Interviewer: The starting design is a 78-residue minibinder against the bacterial protein Usp2.

Target sequence: MEIKKIMNPVDGSEHSRRATIYACELARLVNAEIVLLHCHRKFPVILAEPYFQDAVNQIIRDSENLITPFVKIIQDHGVGFETRILEGSAGRMIPEAARIEKADIIVMGSRGCTNLEGLFLGSVAHKVLQRGSCPVLVVR

Starting binder sequence: MSKEAVRARLREAKESGRKVLFLGIPEAELFVPIEKYSEEEIVEAVEIIAKLLEKRGFEVVVGYDPERIIAAFEPKKN

Folding the sequences together gives this model.
């Protein structure tokens, strides 16, 4: 198996930050590129205008702010990368995005921002392992 | 870790009806879906990731029983 494309989903947590460092080290080791991925909550389609557009704009701005420190980590390691910001639940969207992007491996945090401290695996990581079709490196 | 050790663990996993091979250190764990990939593809992936993980100074462990693998990685209190 050649590793040329690494999917790196992030949610802003410390676990995801450490996972991005591992993804960068792997990318340098094997000369791979990274797809940095963030999945945001669904747009609140029940809102009427202009409130719907305001909520959409805020969600996008929050997502862009969230990924900025991860972009800096990848840039500082000198690794080629692209970013993806998707709408939907991370547990469903991460395996789907990995398939579409033809990722060879997923590198992600074992827990996210909202998971209980002390769990071995958070709910998103567990769902990715259940639904995924490529290797997954989970980072604590 | 040798390629032969990885192959032995993979064969044991398949004989035991397991669908995932596990490789890791306390800080990070690789999960490989073994039904999708050939033996050689799995060995190559494990070898690459083991090289990455060994830089952390831990001995890399390979297994297929998630309860026993999790227990092997629990940090001991000093």
């Amino acid at each position: 198996m050649e590793i040329k494309k690494i999917m790196n989903p992030v949610d802003g947590s410390e676990h995801s930050r450490r996972a991005t460092i591992y993804a960068c080290e792997l990318a340098r080791l094997v000369n791979a590129e990274i797809v940095l991925l963030h999945c945001h909550r669904k747009f609140p389609v029940i809102l009427a205008e202009p409130y719907f557009q305001d909520a959409v704009n805020q969600i996008i701005r929050d997502s862009e702010n969230l990924i900025t420190p991860f972009v800096k980590i990848i840039q500082d390691h000198g690794v080629g990368f692209e970013t993806r910001i998707l709408e939907g639940s991370a547990g469903r969207m991460i395996p789907e995005a990995a398939r579409i992007e033809k990722a060879d491996i997923i590198v992600m945090g074992s827990r996210g921002c909202t998971n209980l401290e002390g769990l071995f695996l958070g709910s998103v990581a567990h769902k990715v392992l259940q639904r995924g079709s490529c290797p997954v490196l989970v980072v604590r | 870790m040798s390629k032969e050790a990885v192959r032995a663990r993979l064969r044991e996993a398949k004989e035991s009806g397991r669908k995932v091979l596990f490789l890791g250190i306390p800080e990070a764990e690789l999960f490989v879906p073994i039904e999708k990939y050939s033996e050689e593809e799995i060995v190559e992936a494990v070898e690459i990731i083991a090289k990455l993980l060994e830089k952390r100074g831990f001995e890399v462990v390979v297994g297929y029983d998630p309860e026993r693998i999790i227990a092997a990685f629990e940090p001991k209190k000093n």

How does it sit?

Designer: The binder's second strand pairs with the target's strand around Val136 and Val138. Its second helix lies across the target's Tyr22, Glu25, Leu26 and Leu29 and reaches Met1 and Ile3, while its third helix touches the target's Phe120. All the structures and binding outcomes we discuss come from computation, not measurement.

Interviewer: In the binder's third helix, Ile70 rests against the target's Phe120. Any binding benefit from Ile70Ser?

Designer: No benefit and no harm are predicted. Serine makes no lasting contact with the target, so this hydrophobic touch seems dispensable.

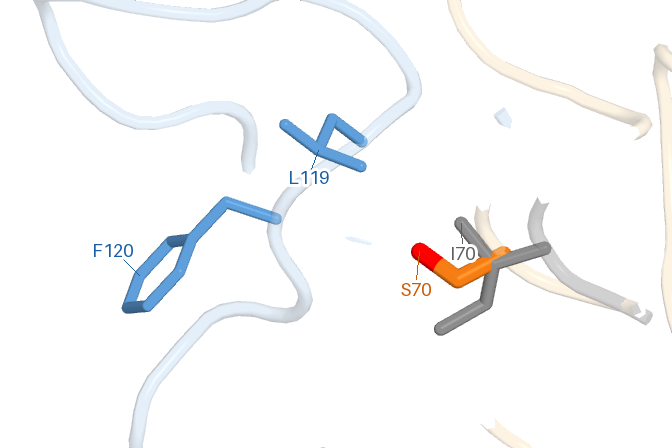
Ile70Ser near the target's Leu119 and Phe120, with the old side chain gray, the new one orange and target residues blue. Dashes in these pictures mark polar contacts in a single prediction; some don't hold up in repeat predictions, and the text doesn't count them.

Interviewer: The binder's loop residue Glu27 hydrogen-bonds to the target's Tyr22 and, backbone to backbone, to Arg140. Its Leu30 meets the target's Leu137, and its Tyr37 meets Met1, Ser133, Cys134 and Pro135. Would Glu27Pro+Leu30Ile+Tyr37Asp make the binder better?

Designer: Probably not; it looks far worse. The model cannot place the binder reliably, and this step cannot tell us which swap is responsible.

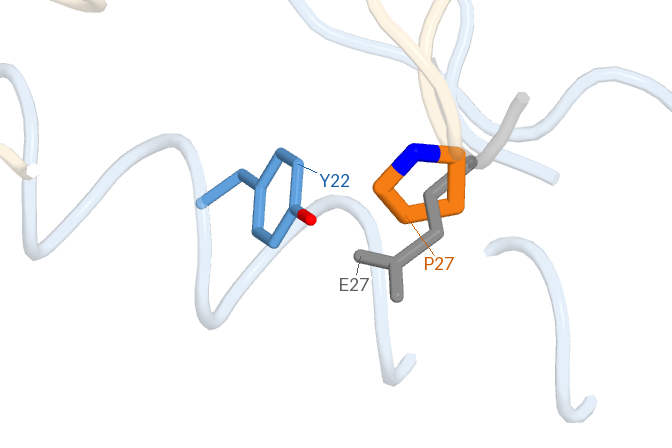
Glu27Pro beside the target's Tyr22.

Interviewer: Ile48, in the binder's second helix, touches the target's Ile3. Will the target be bound less tightly after Ile48Leu?

Designer: No, about equally tightly, by prediction. Leucine keeps Ile3 and also reaches the target's Leu26, Leu29 and Val30. Either side chain apparently serves this hydrophobic patch, and the wider reach earns nothing.

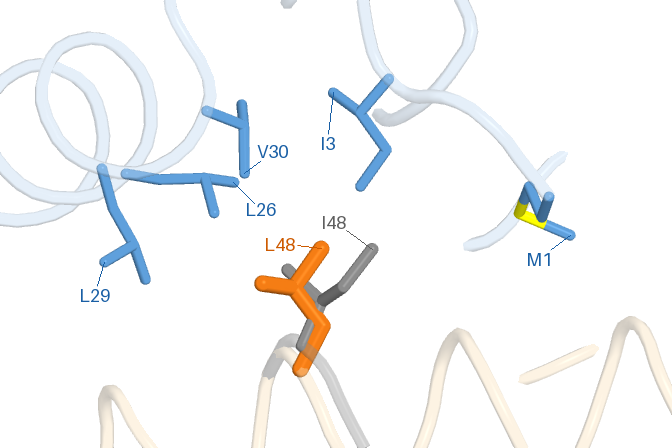
Ile48Leu among the target's Met1, Ile3, Leu26, Leu29 and Val30.

Interviewer: Glu41, in the same helix, only grazes the target's Met1. Any benefit from Glu41Asp?

Designer: The prediction hardly moves. Aspartate sits against Met1 and hydrogen-bonds to its backbone, but a bond at the chain's end, competing with water, may be worth little.

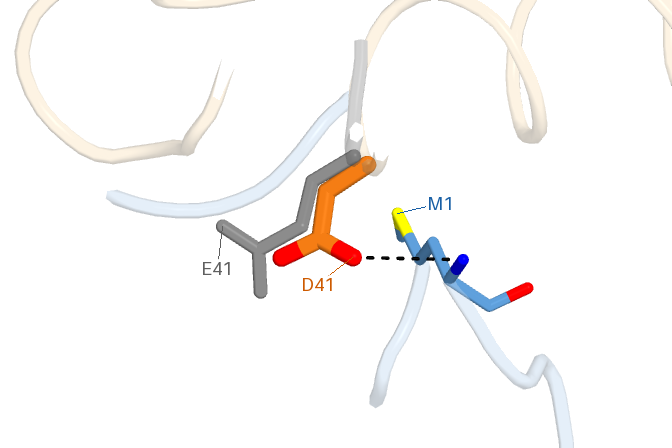
Glu41Asp next to the target's Met1.

Interviewer: Back to the binder's Glu27, with its bonds to the target's Tyr22 and Arg140. Would Glu27Pro alone improve the binder?

Designer: Probably not; it looks far worse. The backbone bond to Arg140 survives, but the bond to Tyr22 goes. That loss, perhaps with proline's constraint on the loop, is the likely cost. This swap alone could account for the earlier triple's poor showing.

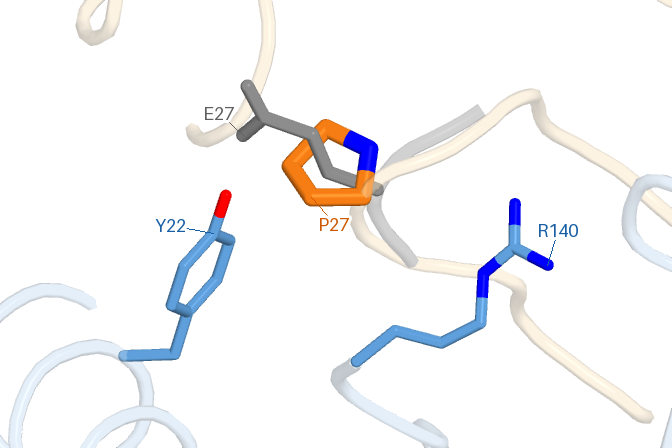
Glu27Pro with the target's Tyr22 and Arg140.

Interviewer: Leu53, in the binder's second helix, leans on the target's Tyr22. Will binding loosen with Leu53Met?

Designer: Yes, it is predicted to. Methionine leaves Tyr22 and only brushes the target's Leu137. It is hydrophobic too, so leucine's branched shape may be what counts.

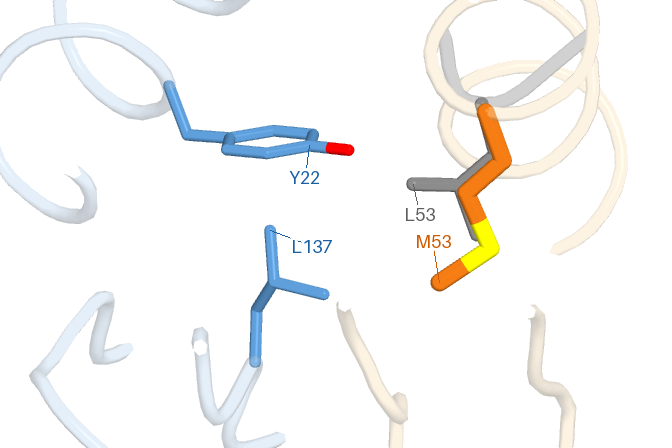
Leu53Met with the target's Tyr22 and Leu137.

Interviewer: On the binder's pairing strand, Phe31 touches the target's Leu129 and Val138 and shares a backbone hydrogen bond with Val136. Any benefit from Phe31Ile?

Designer: Yes, a predicted benefit, and this becomes the parent sequence. Isoleucine keeps Leu129 and the backbone bond, trading Val138 for the target's Leu121, while the binder's Phe73 now meets Phe120. A beta-branched hydrophobic residue suits a strand and may fit these leucines better than a ring does.

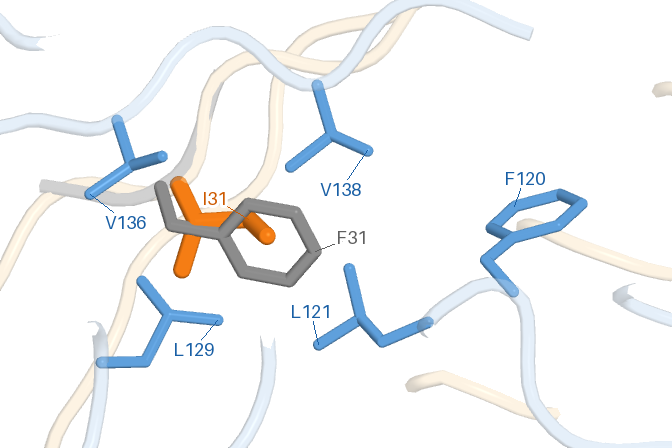
Phe31Ile among the target's Phe120, Leu121, Leu129, Val136 and Val138.

Interviewer: The binder's Glu27 and Arg56 both hydrogen-bond to the target's Tyr22. Arg56 also lies against that ring and forms a salt bridge with the target's Glu25, while neighboring Lys55 has no lasting contact. Would Glu27Asp+Lys55Gly+Arg56Gln be an improvement?

Designer: Probably not; it looks far worse. Aspartate keeps only the backbone bond to the target's Arg140, and glutamine just skims Tyr22 and Glu25. Losing those polar links probably hurts, and glycine may weaken the helix, but the effects cannot be separated.

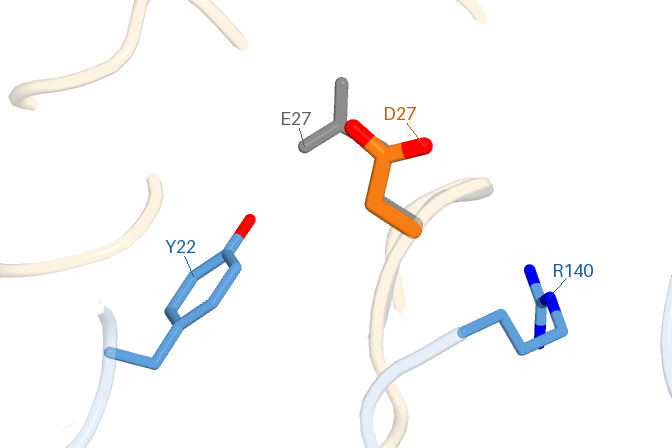
Glu27Asp with the target's Tyr22 and Arg140.

Interviewer: Take the binder's Leu53 again, against the target's Tyr22. Will the target be held less tightly after Leu53Phe?

Designer: Yes, less tightly in the model. Phenylalanine keeps Tyr22 and adds the target's Leu137, so the contacts don't explain the drop. Again, leucine's shape may simply fit better.

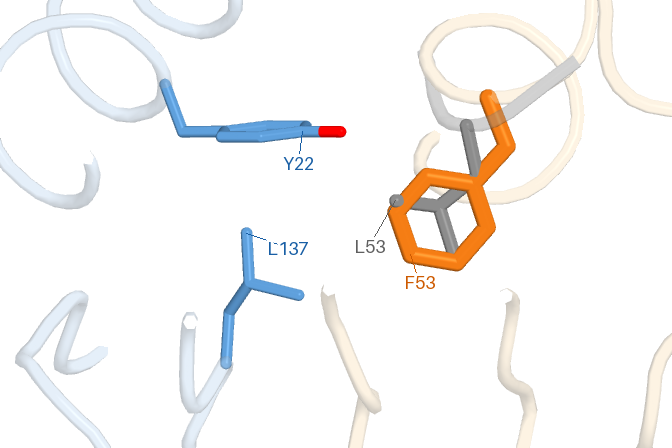
Leu53Phe with the target's Tyr22 and Leu137.

Interviewer: Next door, the binder's Leu52 nestles against the target's Tyr22, Glu25 and Leu26. Any benefit from Leu52Gln?

Designer: None. It's a large predicted liability, and no trustworthy arrangement of the complex emerges. A polar amide is probably a poor substitute for leucine on this mostly hydrophobic helix face.

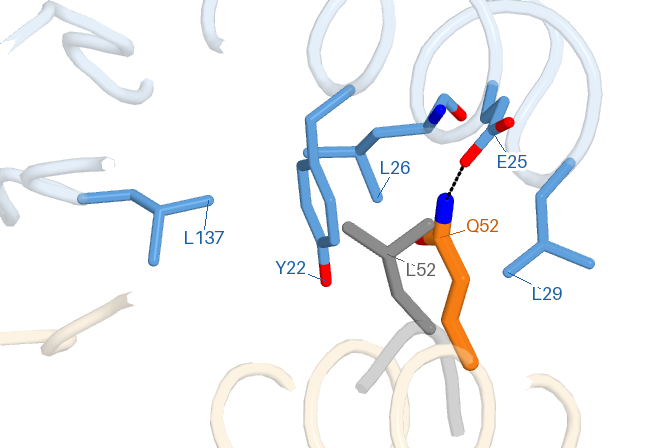
Leu52Gln among the target's Tyr22, Glu25, Leu26, Leu29 and Leu137.

Interviewer: Lys55, in the binder's second helix, has no regular partner on the target. Would Lys55Arg help?

Designer: Probably not; it looks unchanged. Arginine just reaches the target's Leu29. The position seems peripheral, and the swap preserves its charge.

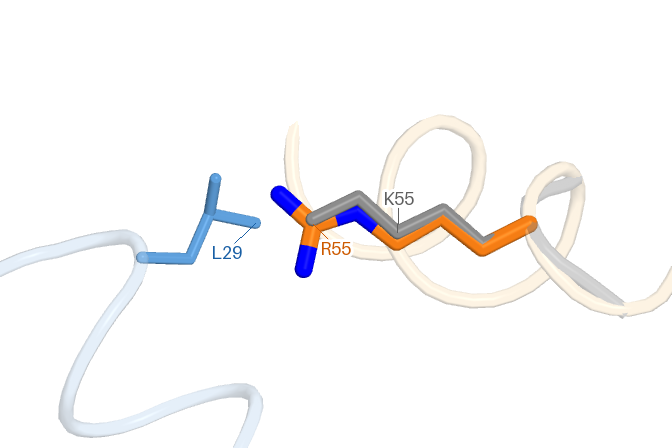
Lys55Arg near the target's Leu29.

Interviewer: Ala28, on the binder's pairing strand, sits against the target's Tyr22 and Val139. Will binding weaken with Ala28Thr?

Designer: Yes, sharply, according to the prediction, which no longer settles on a dependable complex. The space probably fits a methyl group but not threonine's extra bulk and hydroxyl.

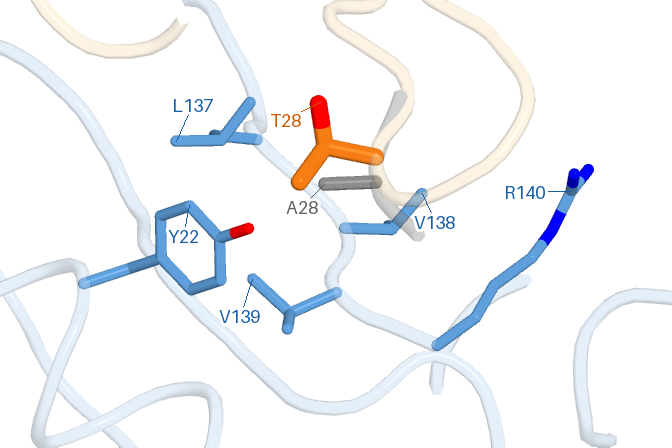
Ala28Thr with the target's Tyr22 and residues Leu137 through Arg140.

Interviewer: The binder's Ile31 now touches the target's Leu121 and Leu129, its Ile48 touches Ile3 and Val30, and its Ile69 touches Phe120. Any benefit from Ile31Thr+Ile48Pro+Ile69His?

Designer: None; it's a predicted liability. Threonine keeps Leu129 and the strand bond but loses Leu121, proline trades Ile3 for the target's Leu29, and histidine leaves Phe120. Thinner hydrophobic contact or proline's strain on the helix could each contribute.

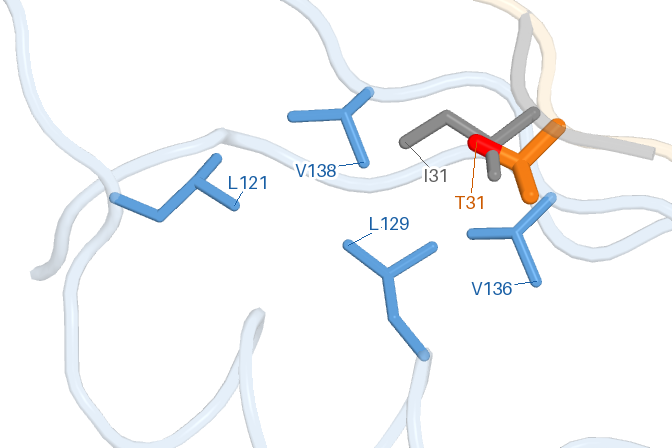
Ile31Thr among the target's Leu121, Leu129, Val136 and Val138.

Interviewer: Phe22, on the binder's first strand, has no stable target contact. Its Glu29 and Phe73 both touch the target's Phe120, and Glu29 pairs with Val138 through the backbone. Would Phe22Tyr+Glu29Val+Phe73Leu make the binder better?

Designer: Probably, yes; it looks better and becomes the parent sequence. The binder's new Tyr22 meets the target's Phe120 and Leu121. Valine keeps the backbone bond, and leucine only brushes the target's Arg140; both leave Phe120. Tyrosine's coverage of that hydrophobic loop and valine's preference for strands may help, but no single swap can take the credit.

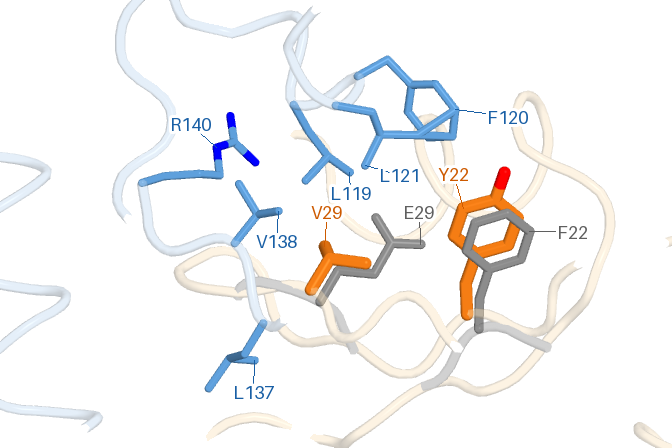
Glu29Val and Phe22Tyr near the target's Phe120, Leu121, Val138 and Arg140.

Interviewer: The binder's Ile31 holds the target's Leu129 and Val136, its Val32 touches Pro135, and its Pro33 touches Cys134 and Pro135. Will the target be bound less tightly after Ile31Ala+Val32Ile+Pro33Met?

Designer: Yes, far less tightly by prediction, and the binder's placement becomes uncertain. Alanine removes hydrophobic bulk and methionine removes proline's rigidity, so the strand may lose its fit. Which swap matters most is unresolved.

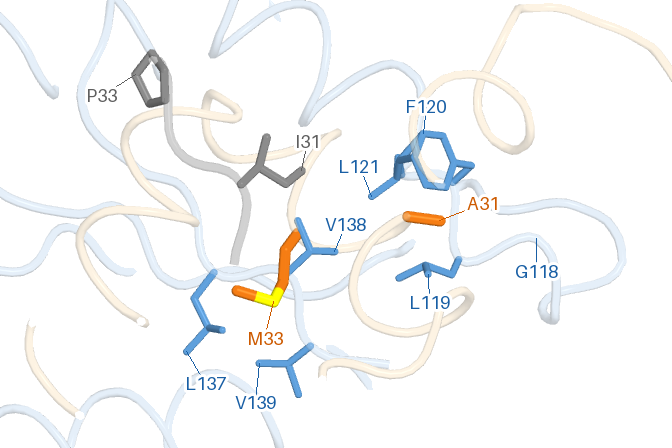
Ile31Ala and Pro33Met, laid onto the parent's pose, near the target's Phe120, Leu121, Leu137 and Val138.

Interviewer: The binder's Leu53 still rests on the target's Tyr22. Any benefit from Leu53Gln?

Designer: None; the model treats it as a liability. Glutamine makes no sustained contact, and the binder's Ala28 slips off Tyr22 while its Ile49 leaves the target's Leu26 and Ile105. Leucine's fit seems to support the surrounding contacts too.

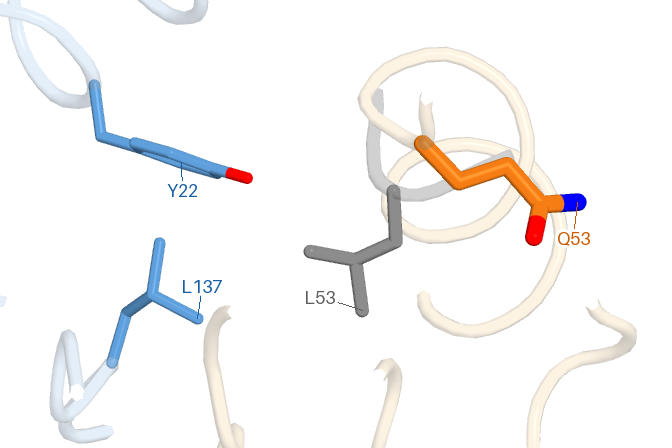
Leu53Gln with the target's Tyr22 and Leu137.

Interviewer: The binder's Ile48 covers the target's Ile3 and Val30, Leu52 covers Tyr22, Glu25 and Leu26, and Leu53 adjoins Tyr22. Would Ile48Val+Leu52Ala+Leu53Met improve things?

Designer: Probably not; it looks worse. All three make only glancing contact, and none holds Tyr22. Leu53Met was already unfavorable alone, and the smaller side chains probably leave gaps, though their share is unknown.

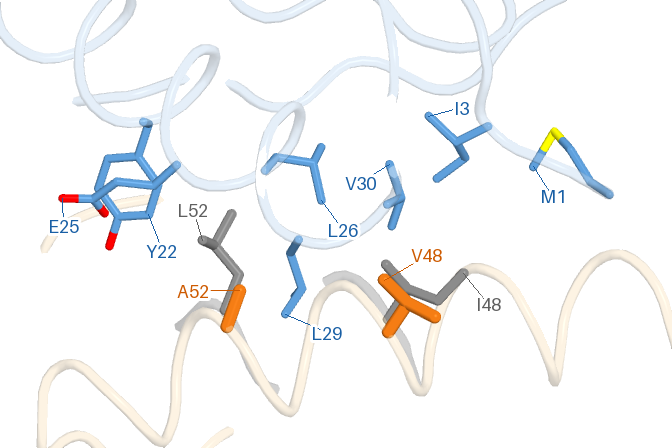
Ile48Val and Leu52Ala near the target's Ile3, Tyr22, Glu25, Leu26, Leu29 and Val30.

Interviewer: The binder's Val29 pairs with the target's Val138, its Ala45 touches Met1, and its Arg56 engages Tyr22 and Glu25. Will binding loosen after Val29Ser+Ala45Tyr+Arg56Lys?

Designer: No, it is expected to stay about as tight, so the parent sequence stands. Serine keeps the pairing, touches the target's Phe120 and hydrogen-bonds to Arg140. Tyrosine spreads over the target's Met1, Ile3, Asp104 and Pro135. Lysine loses the hydrogen bond to Tyr22 but keeps the ring contact and the salt bridge. Gains and losses may cancel.

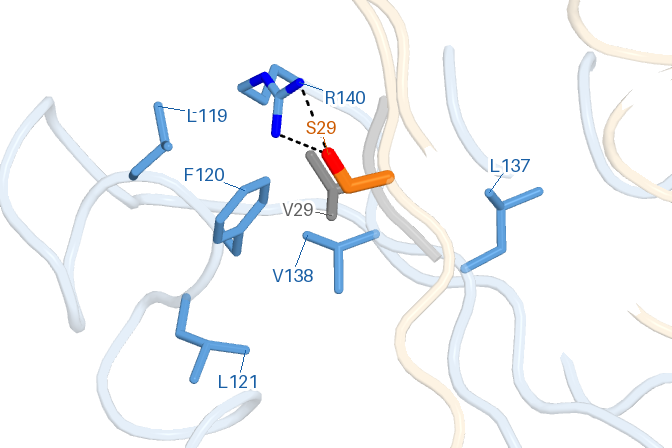
Val29Ser near the target's Phe120, Val138 and Arg140.

Interviewer: The binder's loop residue Lys36 touches the target's Gly132, while Leu52 and Leu53 flank the target's Tyr22, with Leu52 also on Glu25 and Leu26. Any benefit from Lys36Tyr+Leu52Tyr+Leu53Tyr?

Designer: None; a large loss is predicted. Tyr36 shifts to the target's Ser133. Tyr53 keeps Tyr22, but Tyr52 abandons it and Leu26, instead hydrogen-bonding to Glu25 and touching Leu29. The binder's Ala28, Ile48 and Ile49 also lose contacts, suggesting that the rings crowd the helix interface, though no swap is isolated.

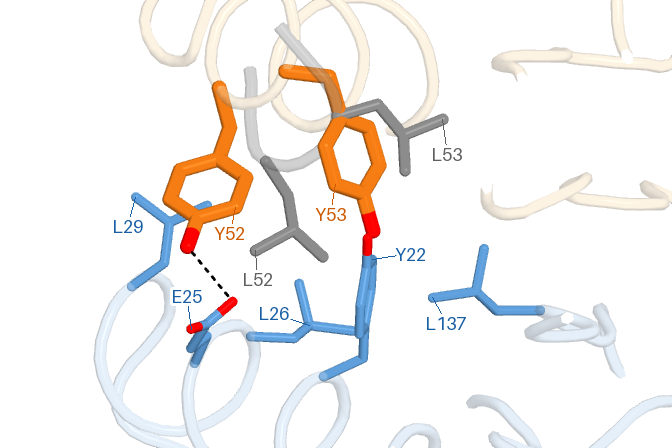
Leu52Tyr and Leu53Tyr among the target's Tyr22, Glu25, Leu26, Leu29 and Leu137.

Interviewer: Which design comes out best overall?

Designer: The one carrying Phe22Tyr+Glu29Val+Phe31Ile+Phe73Leu. It is predicted to bind better than the start, with a confidently modelled interface.

Final binder sequence: MSKEAVRARLREAKESGRKVLYLGIPEAVLIVPIEKYSEEEIVEAVEIIAKLLEKRGFEVVVGYDPERIIAALEPKKN

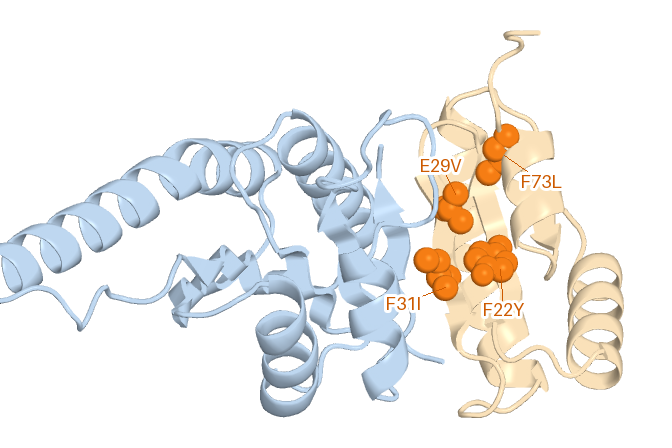
The whole final complex, with the target pale blue, the binder pale orange and side chains that differ from the start as orange spheres.

Interviewer: What does this target want from a binder?

Designer: The predictions favor a strand paired along the target's Val136 to Arg140, plus a close fit around the target's Tyr22. On the binder, that means glutamate at 27 to hydrogen-bond to that tyrosine, a small alanine at 28, and leucines at 52 and 53. A positive side chain at 56 bridges to the target's Glu25; lysine was tolerated there alongside other swaps.

They also favor isoleucine over phenylalanine at binder position 31, against the target's Leu129. Tyrosine at 22, covering the target's Phe120 and Leu121, is favored as a package with valine at 29 and leucine at 73. Binder positions 41, 48, 55 and 70 each accept the single swap tried, without gain.

The predictions argue against proline at 27, threonine's bulk at 28, glutamine at 52, and methionine, phenylalanine or glutamine at 53. Around the target's Tyr22, the right size and shape appear to matter more than added contacts.